Interviewer: The target is a BPTI/Kunitz inhibitor domain-containing protein from Spiruromorpha.

Target sequence: MKDRGYRCENNRTEPSVAFYFDNETELCLPFLYEGCGGNENRFSNIETCRINCIPQDYGWCAMKGKAYEDNESSTVICSGPGSDPCPEKYVCRHLAFFGICCPEKTEEMFAKNFYPSCTKGNLVKLDGNGFSIALLGKSCNDKFCPENSECFQQEVFAYCCQ

Starting minibinder: GGSMHELMNVLKKVLKELLKEYGEEFGKEVSNRDLIGVMVELTSEYEDEFRNALKEYSSPEEFVEAMREAAEEVIERYLRRQ

Modelled complex:
């Protein structure tokens, strides 16, 4: 789905970090683009990727997990801790003003990977408007970490410590 | 709390019927996933109204009926994108 291309011959276009839409996680993730070639699933920044690639029916549970449905095949909604209609092996995942019941195992794995910790150094982050999130990639082989950092691979994501 | 949970269940019930009706008019099959998507879009677009609903309306049903035009616009917009 992503295409890193190849190094350009005798040129001014140097390799740079670009973003692609990862269908498995339904997130825009960074990779090192070599400068030439490639495909249409490449964006210069994460915002442009999100605007172009967020599908209309994107999954509400992590990793395309299926939300719990009641006996009438209707999606159950929940309000969070303490009032939890989610059955065993499901947890309430908050959306806007309500939640849905998502498979617990997948939600826990995704959350663990989405919030990594560095044992040495500081977690490399992306700054948002009023918040900061980890710089997460699909694989350390995508060479998305800054030069002064070390990449660490997890089950779902890779992250950078510097 | 429980009052917001009640509001969302009422909203879900009303939107399910509207989405079914508009789906038939658009010649499209609608799913639980579409219903949740419409709920998220409507509540995000009218966030302040939903935050204030329990203070200003005597019942969830009254508020949801007041939001009917907004809901229909969101549903039409959603279905055109499908």
């Amino acid at each position: 789905m992503k295409d890193r291309g190849y190094r350009c011959e005798n040129n001014r276009t140097e390799p740079s970090v670009a973003f692609y839409f990862d269908n498995e996680t339904e997130l825009c993730l960074p990779f090192l683009y070599e400068g030439c070639g490639g495909n249409e699933n490449r964006f210069s920044n994460i915002e442009t990727c999100r605007i172009n690639c967020i599908p209309q029916d994107y999954g509400w549970c992590a990793m395309k997990g299926k939300a719990y449905e009641d006996n009438e095949s209707s999606t159950v909604i929940c309000s969070g801790p303490g009032s939890d209609p989610c059955p065993e092996k499901y947890v309430c995942r908050h959306l806007a003003f309500f939640g849905i019941c998502c498979p617990e195992k997948t939600e826990e794995m995704f959350a663990k990977n989405f919030y990594p910790s560095c044992t040495k150094g500081n977690l490399v982050k992306l700054d948002g408007n009023g918040f900061s999130i980890a710089l997460l990639g699909k694989s350390c082989n995508d060479k998305f970490c800054p030069e002064n950092s070390e990449c660490f691979q997890q089950e779902v994501f890779a992250y950078c410590c510097q | 709390g429980g009052s917001m949970h009640e509001l969302m269940n009422v909203l879900k019930k009303v939107l399910k019927e509207l989405l079914k009706e508009y789906g038939e008019e658009f010649g499209k099959e609608v799913s639980n996933r579409d219903l949740i998507g419409v709920m998220v879009e409507l509540t995000s677009e009218y966030e302040d109204e939903f935050r204030n609903a329990l203070k200003e309306y005597s019942s969830p049903e009254e508020f949801v009926e007041a939001m009917r035009e907004a809901a229909e616009e969101v549903i039409e917009r959603y279905l055109r994108r499908q």

All structures and binding effects here are computed; none of these binders has been made or assayed.

What does M4V/H5E do in the binder's first helix?

Designer: It is predicted to destabilize the complex. M4 rests against target F97, which the shorter valine hardly reaches. H5 lies against target I77, C78 and S79; glutamate gives up I77 but adds hydrogen bonds to S79 and S83. The lost packing may outweigh those bonds in this setting. The starting design remains the parent sequence, the basis for the next comparison.

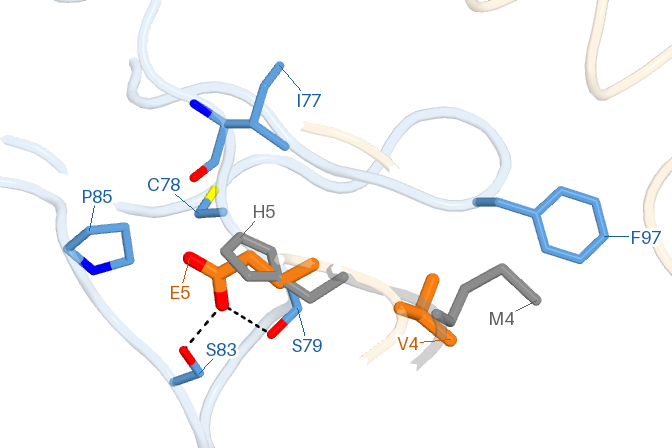
M4V/H5E, with old side chains gray, new ones orange, and target I77, C78, S79, S83, P85 and F97 blue. Here and below, any dashes link polar atoms that lie close in one sampled model; the text goes by what most predictions agree on, which may be fewer bonds.

Interviewer: What about K12R/V40Y, in helices 1 and 2?

Designer: This design is predicted to be harmful. K12 hydrogen-bonds to target S74 and the T75 backbone, whereas arginine leans on I77, and binder K16 takes over S74. Tyrosine trades V40's hydrophobic contacts with target L95 and F98 for A96. Either replacement could be responsible.

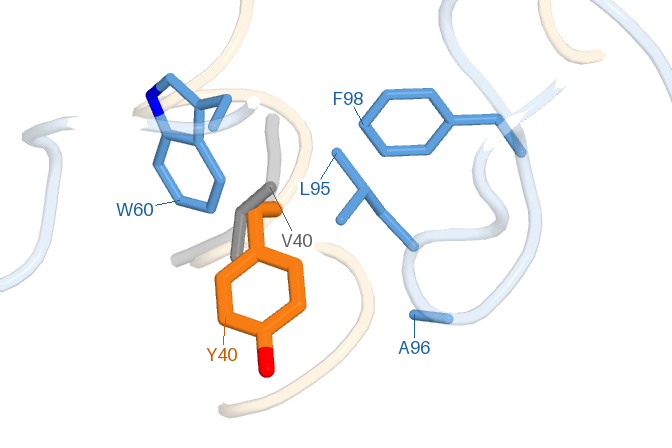
V40Y beside target W60, L95, A96 and F98.

Interviewer: And R33Q/Y78L, in helices 2 and 4?

Designer: The pair is predicted to be harmless, with no gain, so the parent sequence stays. R33's packing against target W60 gives way to a hydrogen bond from the binder backbone, which may compensate. Y78 only grazes target Q56, so leucine has little to lose.

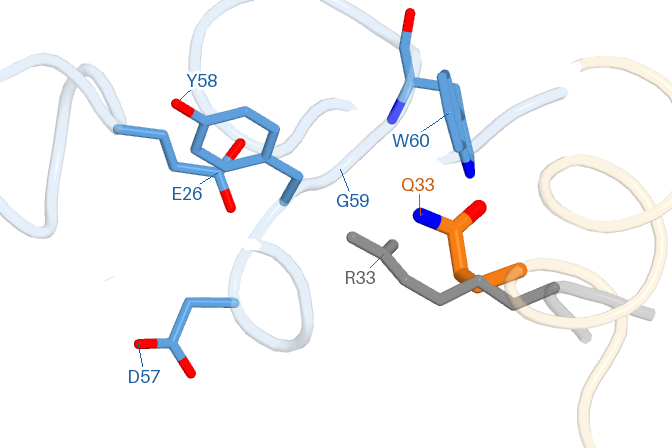
R33Q near target E26, D57, Y58, G59 and W60.

Interviewer: How does N32D/V40I fare, both in helix 2?

Designer: It is predicted to leave stability about unchanged, and is not kept. N32 hydrogen-bonds to target E69 and the S73 backbone; aspartate bonds to T75 instead. At binder position 40, isoleucine keeps target L95 and exchanges F98 for W60. Side chains of similar size seem able to find alternative partners here.

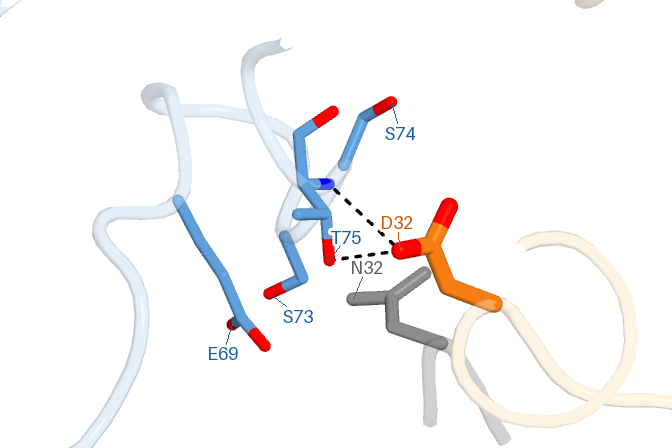
N32D with target E69, S73, S74 and T75.

Interviewer: What happens with M39Q/F50Y, in helices 2 and 3?

Designer: It is predicted to destabilize the complex severely. In the parent sequence, M39 lies against target F98 and F50 against F97. Both replacements add polar groups, which may be costly to bury beside aromatic rings. No reliable bound arrangement emerges, so the new contacts are unknown.

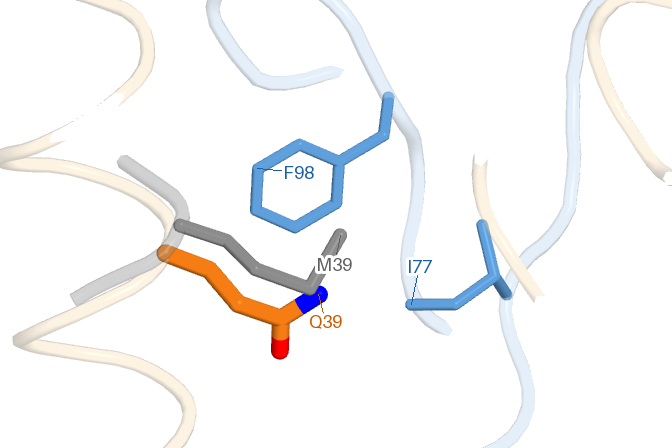
M39Q next to target I77 and F98.

Interviewer: And K12L/Q82E, in helix 1 and at the C-terminus?

Designer: That is predicted to be harmful. Leucine touches target T75, but its side chain cannot make lysine's hydrogen bonds to that loop. Binder position 82 has no lasting target contact either way, so losing K12 is the likelier cause, even though binder K16 again picks up target S74.

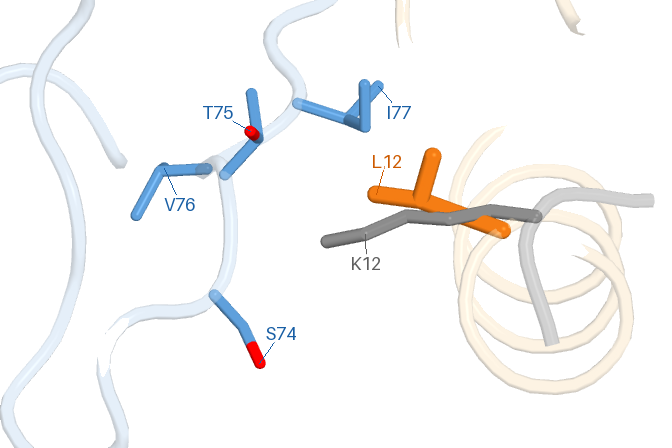
K12L alongside target S74, T75, V76 and I77.

Interviewer: What does L19F/M39K do, in helices 1 and 2?

Designer: It is predicted to be very harmful, and the binder cannot be placed with confidence. L19 has no persistent target contact, while M39 meets target F98. I suspect the cost of putting a charge against that ring, though phenylalanine could also disturb the binder's fold.

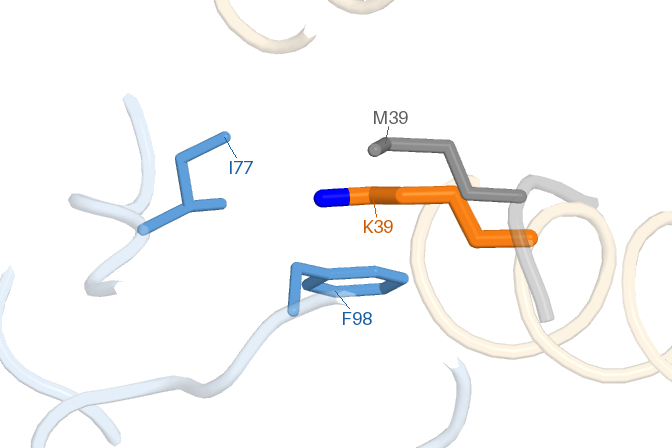
M39K superimposed on the parent sequence's pose, with target I77 and F98.

Interviewer: How about K16D/I36S, in the same helices?

Designer: This one is predicted to be harmless, but is not carried forward. K16 only brushes target S74, and aspartate has no regular partner. I36 nestles against target T75, F98 and I100, which the small, polar serine scarcely reaches. The contacts do not explain why losing that packing costs so little.

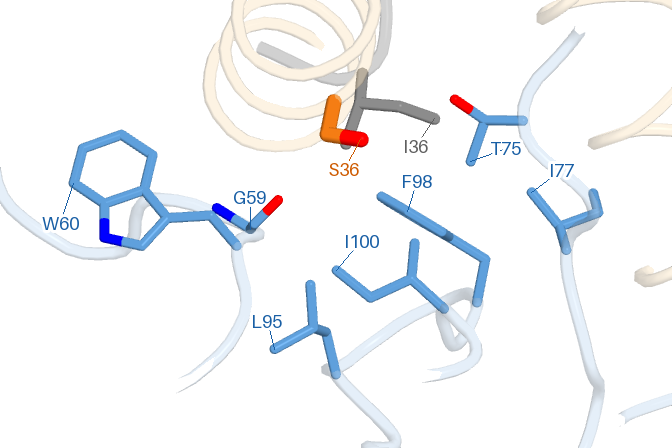
I36S among target G59, W60, T75, I77, L95, F98 and I100.

Interviewer: And M8W/N32Y, again in helices 1 and 2?

Designer: The design is predicted to destabilize the complex greatly, leaving no trustworthy pose. M8 fits against target F97 and F98, and N32 bonds to target E69 and S73. Large, rigid rings may not fit where flexible methionine and compact asparagine do, but I cannot separate their effects.

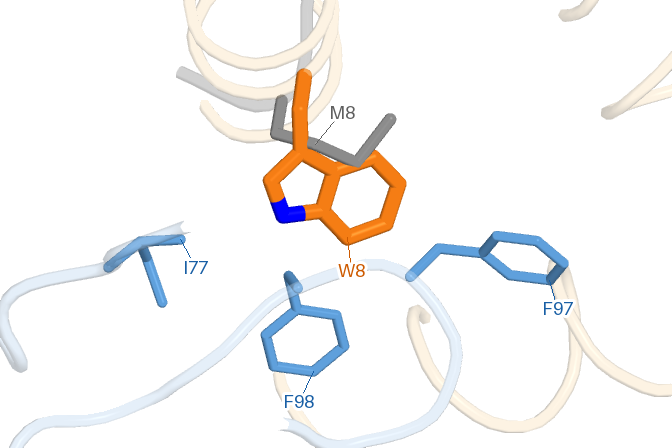
M8W with target I77, F97 and F98.

Interviewer: What comes of R33E/G37I, a turn apart on helix 2?

Designer: It is predicted to be harmful. Glutamate loses R33's contact with target W60, while isoleucine reaches that ring from a previously unengaged position. Binder I36 also loses target I100, and V40 loses L95. The charge reversal or the branched side chain may change how the helix sits.

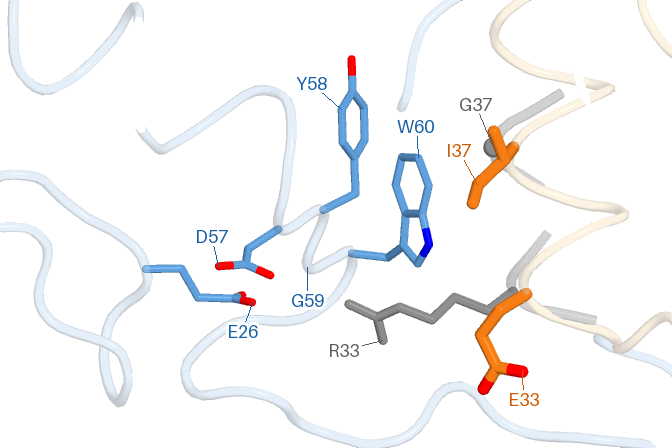
R33E/G37I near target E26, D57, Y58, G59 and W60.

Interviewer: What about K12R/R81H, in helices 1 and 4?

Designer: This pair is predicted to destabilize the complex. Histidine preserves R81's contact with target Q56. R12 keeps the bond to the target's T75 backbone and touches I77, but cedes S74 to binder K16. Every design replacing K12 has fared worse, suggesting lysine suits this loop, though it is never replaced alone.

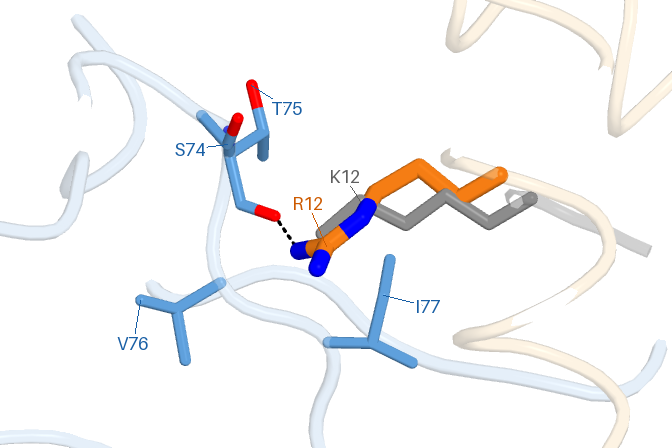
K12R beside target S74, T75, V76 and I77.

Interviewer: And M4V/G37L, in helices 1 and 2?

Designer: It is predicted to stabilize the complex, and becomes the parent sequence. Valine again hardly reaches target F97, but leucine lies against target Y58, where glycine offered nothing. Binder R33 gains a hydrogen bond to Y58, and binder S44 meets target D57. Leucine plausibly helps by covering an aromatic surface and favoring a helix, although its effect is not isolated. The earlier isoleucine met W60 instead, and came with R33E.

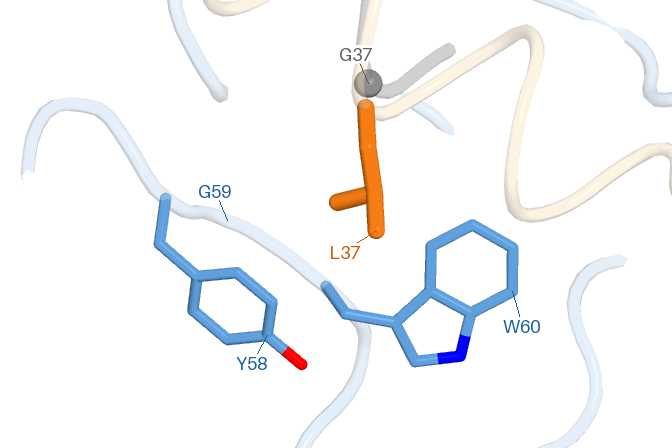
G37L with target Y58, G59 and W60.

Interviewer: From that parent sequence, what does N32F/E41A do in helix 2?

Designer: It is predicted to be severely harmful, with no dependable binding pose. E41 only skims target D57, whereas N32 hydrogen-bonds to the target in a way phenylalanine's ring cannot. Together with the tyrosine and aspartate designs, this suggests binder position 32 needs something small and polar.

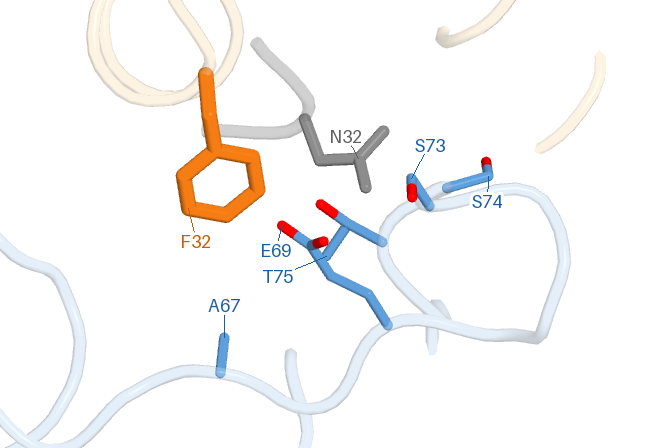
N32F near target A67, E69, S73, S74 and T75.

Interviewer: How does H5E/R51P fare, in helices 1 and 3?

Designer: It is predicted to be helpful, and both replacements join the parent sequence. Like H5, glutamate touches target C78 and hydrogen-bonds to S79; it drops I77 but adds P85 and a bond to the S79 backbone. Proline keeps R51's contact with target F97. Binder V4 and L7 now settle against that ring as E47 leaves it, and binder E45 no longer sits close to the like-charged target D57.

M4V and H5E are now both present, despite their predicted harm in the starting design. Their effect may depend on the surrounding residues, which now include L37 and P51.

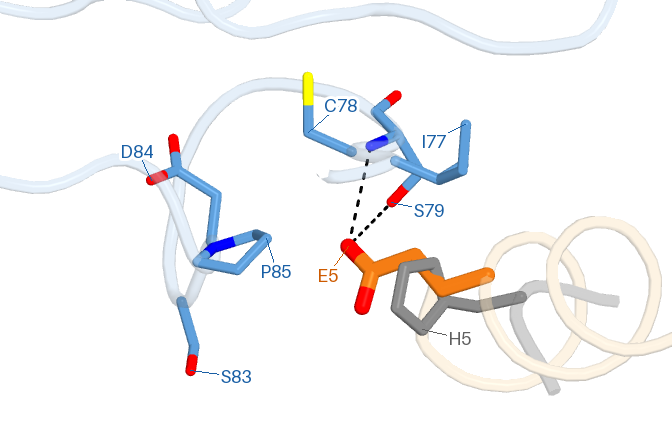
H5E alongside target I77, C78, S79, S83, D84 and P85.

Interviewer: What about M8L/T43Y, in helices 1 and 2?

Designer: That design is predicted to destabilize the complex markedly. Leucine retains M8's contacts with target I77, F97 and F98, and tyrosine adds target A96 to T43's contact with F97. However, binder V4 loses target S79, and E5 loses C78 and its bond to the S79 backbone. The altered shapes may nudge helix 1 away from that loop.

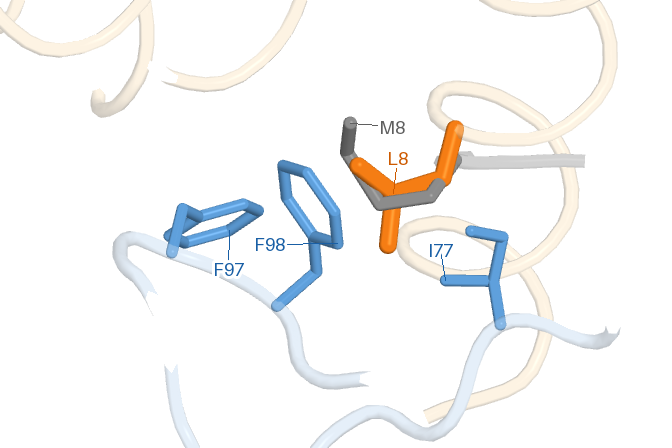
M8L beside target I77, F97 and F98.

Interviewer: And R33M/M39L, both in helix 2?

Designer: It is predicted to be very harmful, and the bound arrangement becomes uncertain. In this parent sequence, R33 forms a salt bridge with target E26, hydrogen-bonds to Y58 and rests on W60. Methionine cannot supply those polar interactions, and branched leucine may fit target F98 less well than M39 does. Either could matter.

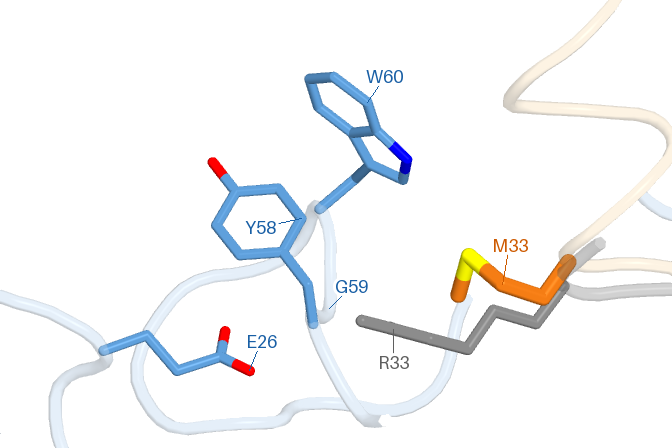
R33M with target E26, Y58, G59 and W60.

Interviewer: What does E5R/L7R do in helix 1?

Designer: It is predicted to destabilize the complex strongly. R5 keeps only target P85, losing glutamate's hydrogen bonds to S79. R7 loses leucine's contact with target F97, and binder V4 and M8 also part from that ring. Long, positive side chains seem to suit this stretch poorly, at least together.

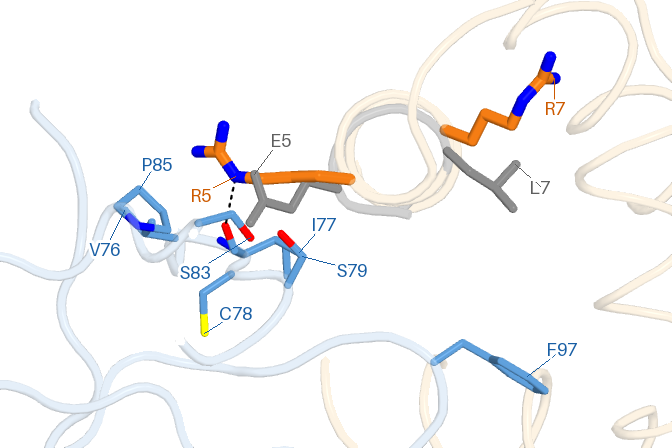
E5R/L7R near target V76, I77, C78, S79, S83, P85 and F97.

Interviewer: Which design comes out best overall?

Designer: The one carrying M4V/H5E/G37L/R51P. Together these replacements are predicted to stabilize the complex greatly relative to the start, with a confidently modelled interface.

Final sequence: GGSVEELMNVLKKVLKELLKEYGEEFGKEVSNRDLILVMVELTSEYEDEFPNALKEYSSPEEFVEAMREAAEEVIERYLRRQ

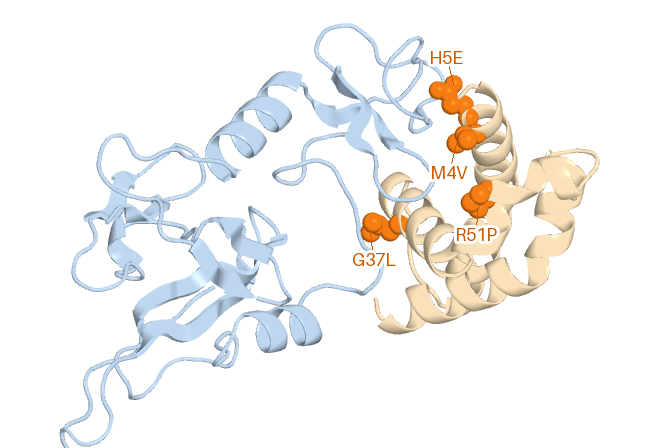
The whole final complex, with the target pale blue, the binder pale orange and the side chains of M4V/H5E/G37L/R51P as orange spheres.

Interviewer: What does this target want from a binder?

Designer: The predictions favor a largely hydrophobic cradle for target F97 and F98. Binder V4, L7, M8, T43, F50 and P51 surround F97, while M8, I36, M39 and V40 cover F98. Leucine at binder position 37 extends the packing to target Y58.

Around that core, they favor specific polar partners: binder E5 for target S79, K12 for S74 and T75, a small polar residue at 32 for the loop around S73, and R33 for E26 and Y58. In the starting design, glutamine at 33, serine at 36 and isoleucine at 40 appear tolerated.

They argue against aromatic rings at binder position 32, replacing M8, M39 or K12, and arginines at 5 and 7 together. Because the replacements come in pairs, these preferences are inferences, and a replacement from an unfavorable design can still belong in a favorable one.